Substitutions in a minibinder against an Oxalobacteraceae antirestriction protein

The starting design is a helical minibinder of 94 residues, modelled against an antirestriction protein from Oxalobacteraceae, or possibly one domain of it. All structures and changes in binding described here are computed, and none is measured.

Target: MEDSNVLQLCAAGSGAGIVARKVTDEQERMLCLPRVGGARFPLLEPTVYGVMGEICASYDGGYWDFYTLSNGGFYMAPASEQVFHLCCDNYFERDVSADTAGLIATAYAYSELSFDAHGAPFARAYERLTAYIRQRADAASIYAALD

Starting design: MDKEFEERFEAAAIALLDILEYYLEINKNDEINEVFEEWKEEIREIAENPDEESFEKLKKIAREAYDFIGEYYDDEKEELILKYLKRLLKFLDQ

Computed backbone of the complex, before any changes:
């Protein structure tokens, strides 16, 4: 296996699993974002937080962990042991982990930002994130939220 | 120079270039555009030879951009730019 710290290893047991790695250096957190969003990278964090506020009535802020994916993808998730009750416009309603909530909120943000005139980096980020989501044990739940 | 320094330099240069480009996209002043394009050109030039002198030049440009934007900003997009410039300056002062 590629990394023993990955919470969900290869979903299908294939040898080509995508590995998530938490960014632990506070200074390197700043530098992850330009690689994701190019010149529009300053919009990413506010959009993710805004989405989370829209889909989770109890969300009141807090610190988020950043994760890089071995396929070049990226996501962020609340640094919390809390369970989040999500209520999406497509009638998805469920209690999920902070990690799952982060994946959903990040995917929504990428979709929203991809409509920007310079949104191509976010469309690519969405594709890389969904490739990671596809291999996860909770993939069906996440896709239900994103549908 | 070690590999860690070169990687840090390159990452910081990319971040600064992206920040400057975002500012150019949201402002409409030709004099500002000229100054910012000159900064972008200088960043690209110093990135070809990353060393301590080039790193100090990068810090100077980042600080100058921060001061310039901070003096006249008045909307959320410019506040966002200043937030990331401040984070970058903090990184560069390490």
């Amino acid at each position: 296996m590629e990394d023993s710290n990955v919470l969900q290893l290869c979903a299908a047991g294939s040898g080509a699993g995508i590995v998530a790695r938490k960014v632990t250096d506070e200074q390197e957190r700043m530098l992850c974002l330009p690689r994701v969003g190019g010149a529009r990278f300053p919009l990413l964090e506010p959009t993710v937080y805004g989405v989370m506020g829209e889909i989770c009535a109890s969300y009141d802020g807090g610190y988020w962990d950043f994760y890089t994916l071995s396929n070049g993808g990226f996501y962020m998730a609340p640094a919390s042991e809390q369970v989040f009750h999500l209520c999406c416009d497509n009638y998805f309603e469920r209690d999920v982990s902070a990690d799952t909530a982060g994946l959903i909120a990040t995917a929504y943000a990428y979709s929203e930002l991809s409509f920007d005139a310079h949104g191509a980096p976010f469309a690519r980020a969405y594709e890389r994130l969904t490739a990671y989501i596809r291999q996860r044990a909770d993939a069906a739940s996440i896709y239900a939220a994103l549908d | 120079m070690d590999k860690e320094f070169e990687e840090r330099f390159e990452a910081a240069a990319i971040a600064l270039l992206d920040i400057l480009e975002y500012y150019l996209e949201i402002n409409k002043n030709d004099e500002i555009n000229e100054v910012f394009e000159e900064w972008k050109e200088e960043i690209r030039e110093i990135a070809e030879n990353p060393d301590e002198e080039s790193f100090e030049k990068l810090k100077k440009i980042a600080r100058e951009a921060y001061d310039f934007i901070g003096e006249y900003y008045d909307d959320e997009k410019e506040e966002l730019i200043l937030k990331y410039l401040k984070r970058l300056l903090k990184f560069l002062d390490q």

The binder docks through helices 1 and 4. On helix 1, A11 and A15 meet target L31 and P34, while D18, I19, E21 and Y22 cover the target stretch from G38 to L43, and E25 pairs with target R40. On helix 4, L80, Y84 and F91 lie against a largely nonpolar surface, and Y84 and R87 make polar contacts with target E45.

Each variant is compared with the reference, the best design up to that point. Residues belong to the binder unless marked as the target's.

1. A15T+D18A alters the middle of helix 1, where A15 touches target P34 and D18 lies against target G38, A39 and F41. The interface is predicted to bind far better, and this variant becomes the reference. T15 packs against target M30 and F41, A18 keeps F41, and I14 gains target L31 and P34, although Y84 and F91 give up some packing. Filling space and removing a charge beside an aromatic ring may both help, but their contributions are not separated.

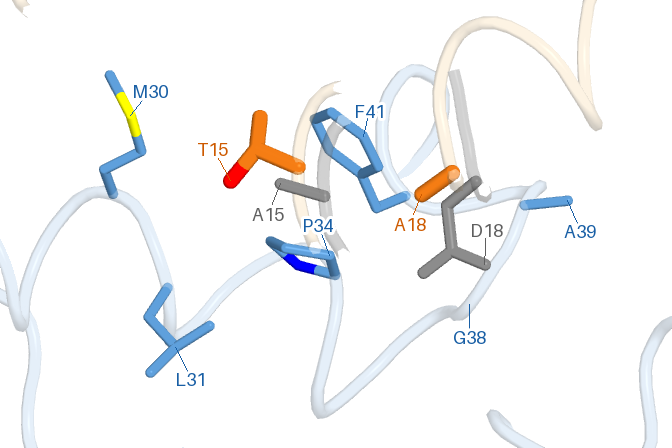
A15T+D18A near target M30, P34 and F41, with old side chains in gray, new ones in orange and target residues in blue. Dashes in these pictures mark polar contacts in a single prediction; the text follows the consensus of the predictions, so the two can differ.

2. In E4Q+I19W+F91M, the outgoing E4 grazes target Q27, I19 rests on target F41, and F91 covers target Q27 and M30. The likely result is a large loss in predicted affinity. No reliable docking emerges. Tryptophan may be too bulky beside target F41, though the other substitutions could contribute.

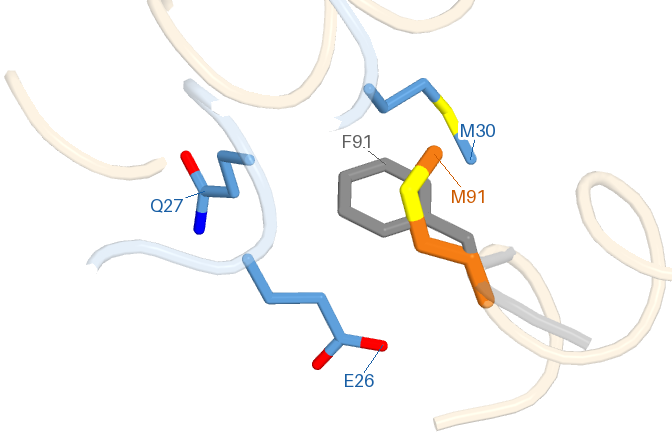
F91M near target E26, Q27 and M30, with the variant overlaid on the reference pose.

3. E10Y+E25Y+L88Y replaces E10, which has no stable contact, E25, which pairs with target R40, and L88, which touches target M30 from helix 4. Modelled engagement of the target wanes sharply. Y25 lies against target R40 and H118 without a salt bridge, Y88 keeps target M30, and Y10 finds no partner. The missing charge pair and the loss of I14 packing are plausible causes.

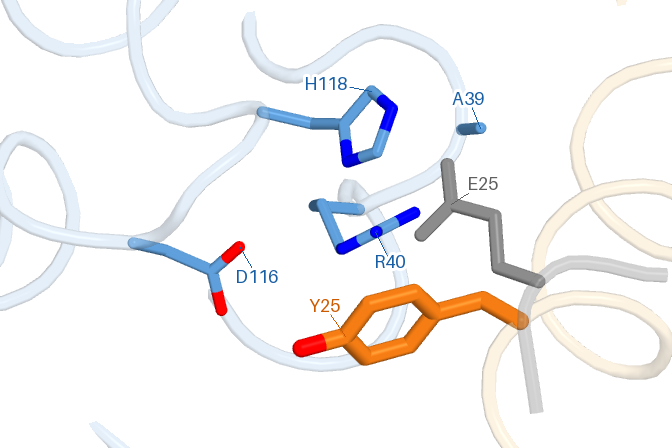
E25Y near target A39, R40 and H118.

4. E4I+E25D+L80I changes the light contact of E4 with target Q27, the salt bridge of E25, and the packing of L80 on target P42 and P46. The interface is predicted to bind worse. D25 and I80 keep their predecessors' partners, while I4 has none and I14 loses target P34. These small differences do not single out a cause.

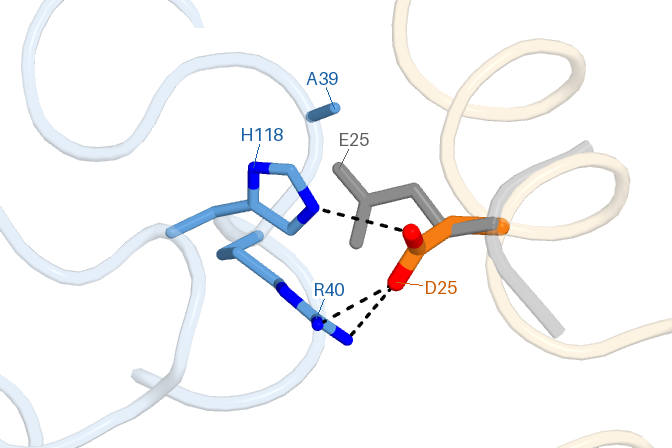
E25D near target A39, R40 and H118.

5. R8H+T15M acts on helix 1, where R8 packs against target Q27 with a backbone hydrogen bond, and T15 sits against target M30 and F41. Computed affinity falls steeply. H8 only brushes target Q27, and M15 adds target P34, but L88 loses target M30. The longer methionine may crowd the site and displace helix 4.

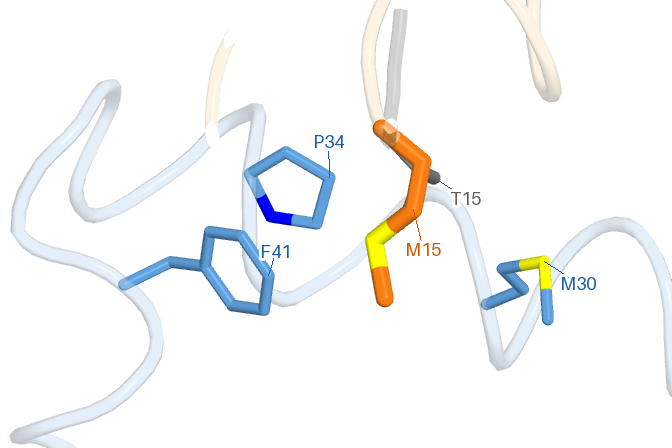
T15M near target M30, P34 and F41.

6. E10T+E25D replaces the unpartnered E10 and shortens the acid paired with target R40. Predicted engagement weakens greatly. D25 retains the salt bridge but not the packing, T10 makes no stable contact, and I14 loses target P34. Aspartate's shorter reach may matter, but E25D accompanies a smaller loss in variant 4, so E10T may share responsibility.

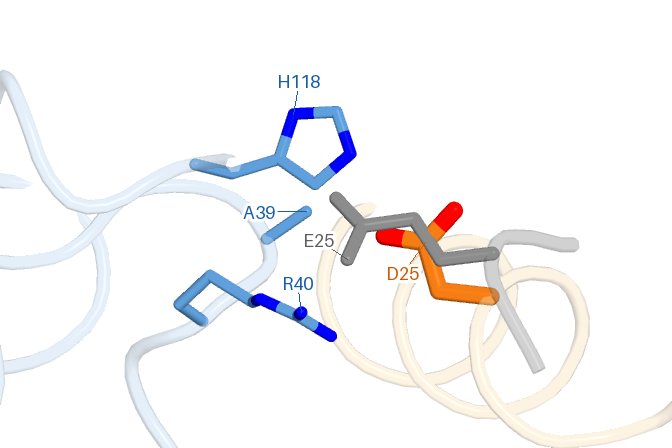
E25D beside target R40, with A39 and H118.

7. I19T changes only the helix 1 isoleucine that rests on target F41. The interface is predicted to bind far worse. T19 scarcely reaches the ring, while I14 and Y22 lose target P34 and A39, respectively. A smaller, more polar side chain probably leaves this hydrophobic patch poorly covered.

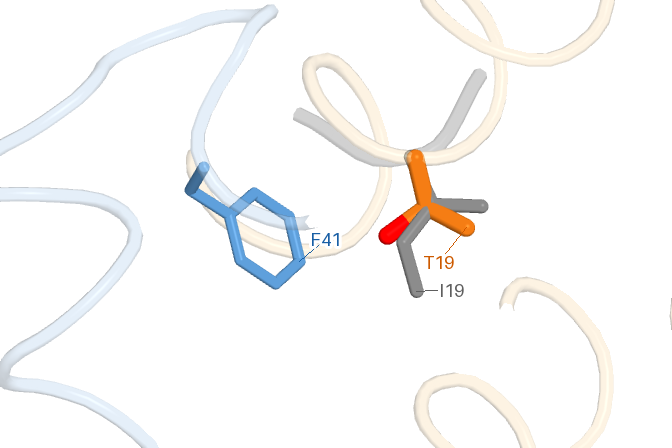
I19T near target F41.

8. E7R reverses a charge early in helix 1, where E7 skims target Q27. The model indicates a gain in affinity, and E7R joins the reference. R7 forms a salt bridge with target D25 and a hydrogen bond with target Q27, which E4 now also bonds. A long, positive side chain appears to suit this acidic edge of the site.

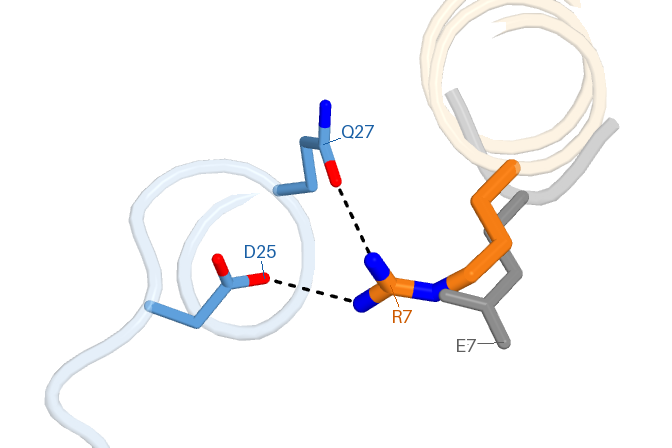
E7R near target D25 and Q27.

9. E4K+A18K puts lysine in place of E4, hydrogen-bonded to target Q27, and A18, which lies on target F41. Modelled engagement drops sharply. The binder has no dependable placement. A long, charged residue at 18 may fit poorly beside the ring, although E4K is not tested separately.

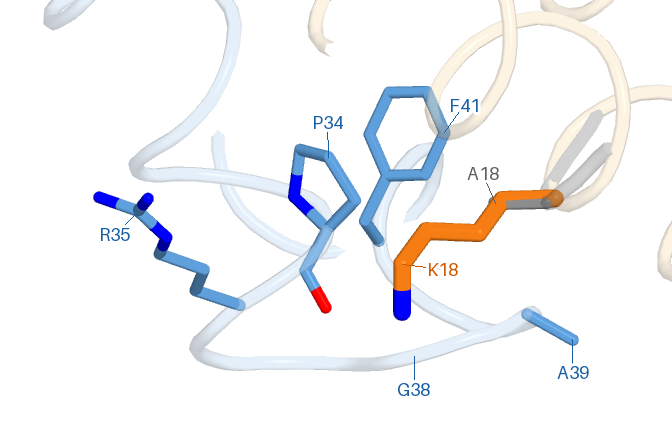
A18K near target P34, R35, A39 and F41, with the variant overlaid on the reference pose.

10. E76Y replaces a helix 4 glutamate that has no stable target contact. Predicted binding is about the same, and the reference is retained. Y76 also finds no partner, suggesting that this position lies outside the interface.

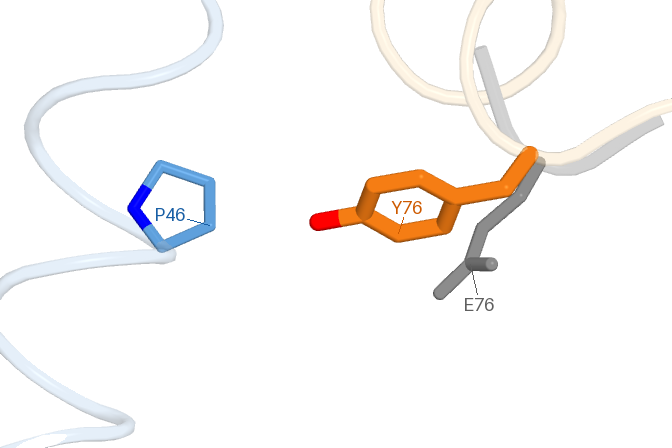
E76Y and target P46.

11. F91W+Q94M alters the C-terminal end, where F91 covers target E26, Q27 and M30, and Q94 grazes target E26. A large loss in affinity is predicted. Both positions lose target E26, and I14 loses target P34. The larger indole may seat less well, but its effect cannot be separated from that of M94.

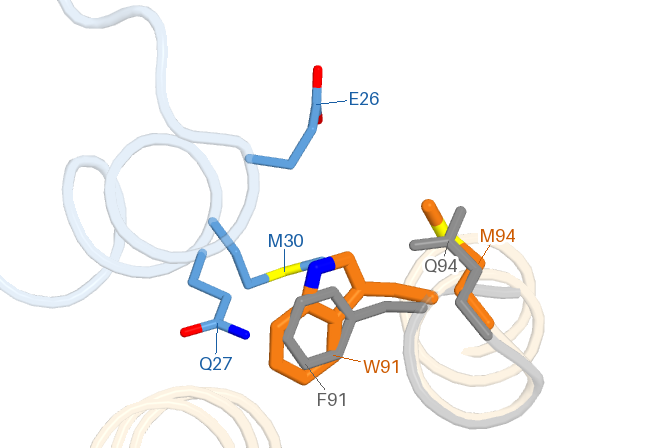
F91W+Q94M near target E26, Q27 and M30.

12. E25I replaces the helix 1 glutamate that packs and pairs with target R40. Computed engagement declines. I25 makes only glancing contact with target A39, R40 and H118. This single substitution supports a role for a long acidic side chain here, consistent with the tyrosine and aspartate variants.

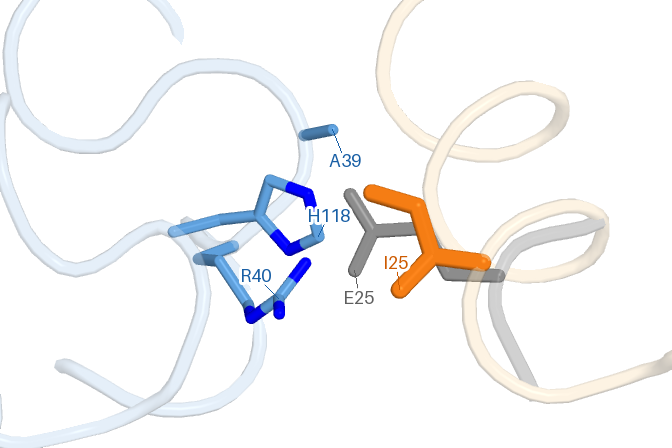
E25I near target A39, R40 and H118.

13. L88A trims the helix 4 leucine that touches target M30. The interface is predicted to bind far worse. A88 hardly reaches the methionine, and T15 takes over target P34 from I14. Leucine probably fills space at the interface and may also support the binder's own helix packing.

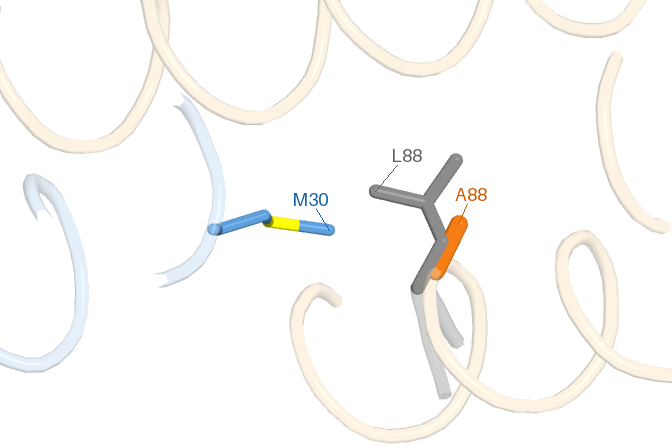
L88A near target M30.

14. R8K+R87K+F91Y makes conservative changes to R8, now only lightly touching target Q27, R87, paired with target E45, and F91, on target E26, Q27 and M30. Predicted affinity decreases. K8 and Y91 keep the same partners, but K87 loses the salt bridge, L88 leaves target M30, and I14 leaves target P34. Lysine may lack the reach or geometry needed at 87.

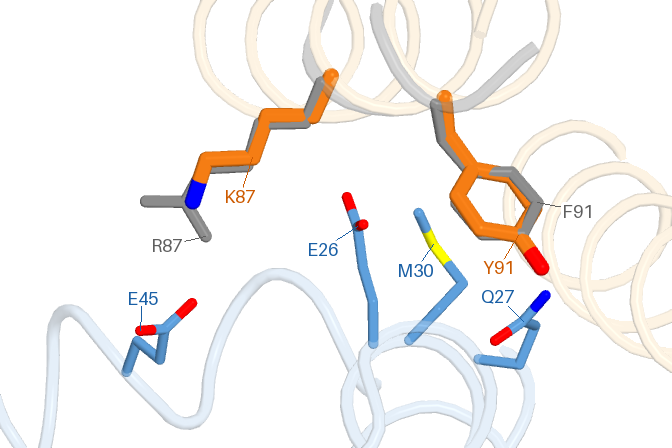
R87K+F91Y near target E26, Q27, M30 and E45.

15. R7K+A18S+F91M changes the links of R7 to target D25 and Q27, the contact of A18 with target F41, and the F91 patch. Modelled engagement weakens. K7 has no stable partner, S18 keeps target F41, and M91 shifts to target Q27 and L31. E4 and I14 also lose their contacts. The lost polar network around R7 is a plausible contributor.

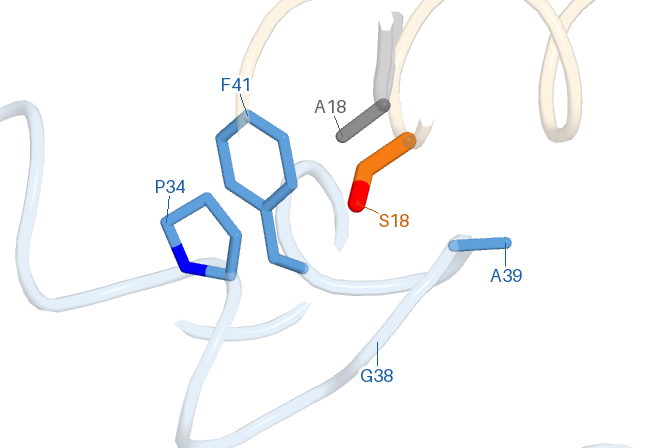
A18S near target P34, G38, A39 and F41.

16. R8A shortens the helix 1 arginine that brushes target Q27. The interface is predicted to bind about as well as before, and the reference stands. A8 packs against target Q27, so arginine seems dispensable here. This hints that the other substitutions matter more in variants 5 and 14.

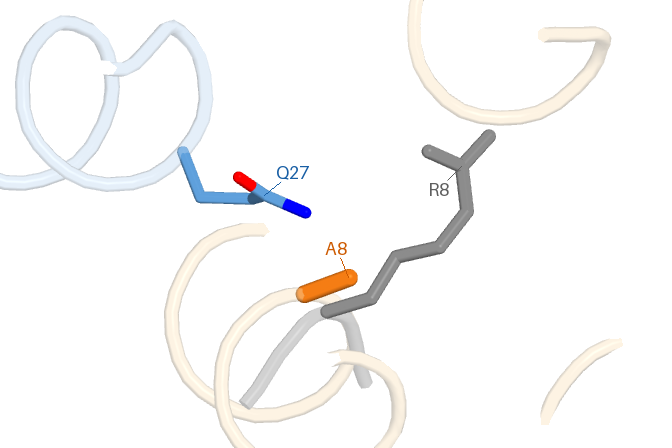
R8A near target Q27.

17. I19L+Y22F+K77E replaces I19 on target F41, Y22 on target A39, R40, P42 and L43, and the unpartnered K77 on helix 4. Computed affinity rises, and this variant becomes the reference. L19 and F22 keep the same partners, E77 forms a salt bridge with target R40, and E25 gains target H118, while A11 loses target L31. The added charge pair is a plausible explanation, although no substitution is isolated.

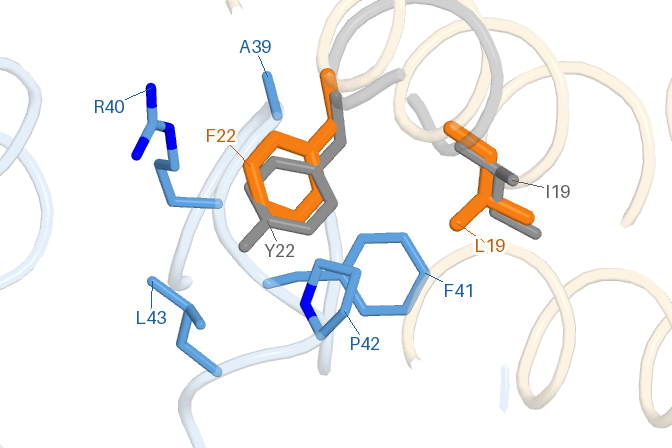
I19L+Y22F near target A39, R40, F41, P42 and L43.

The best design overall is variant 17, which carries E7R+A15T+D18A+I19L+Y22F+K77E. Its interface is modelled with confidence and is predicted to bind far better than that of the starting design.

Final design: MDKEFERRFEAAAITLLALLEFYLEINKNDEINEVFEEWKEEIREIAENPDEESFEKLKKIAREAYDFIGEYYDDEEEELILKYLKRLLKFLDQ

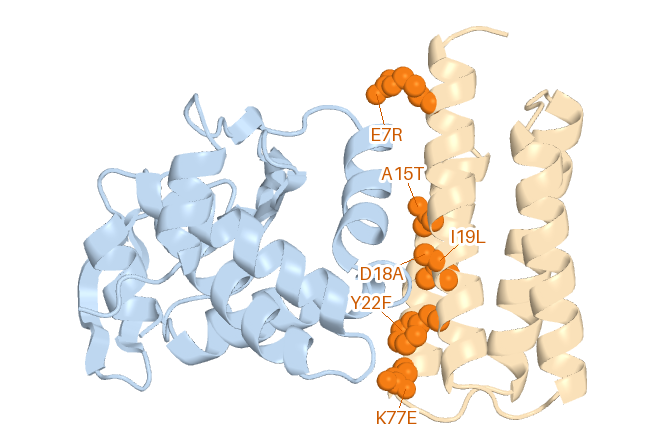
The final complex, with the target in pale blue, the binder in pale orange, and side chains that differ from the start as orange spheres.

For this target, the predictions favor a closely fitted nonpolar center. Target F41 is best covered by small residues at 15 and 18 (threonine and alanine) and by leucine or isoleucine at 19. An aromatic residue at 22, together with L80 and Y84, covers the area around target P42, while L88 and F91 cover target M30. I14 rests on target L31 and P34, and the P34 contact disappears in many variants with weaker predicted binding.

Around this center, the predictions favor long, complementary charges: arginines at 7 and 87 for target D25 and E45, and glutamates at 25 and 77 for target R40. E10 also pairs with target R35 in the final model. Positions 8 and 76 tolerate alanine and tyrosine, respectively.

The clearest changes to avoid are shrinking residue 19 or 88 and removing the acid at 25. Bulkier residues at 15, 18, 19 or 91, and lysine at 7 or 87, also look unfavorable, although that evidence comes only from combined substitutions.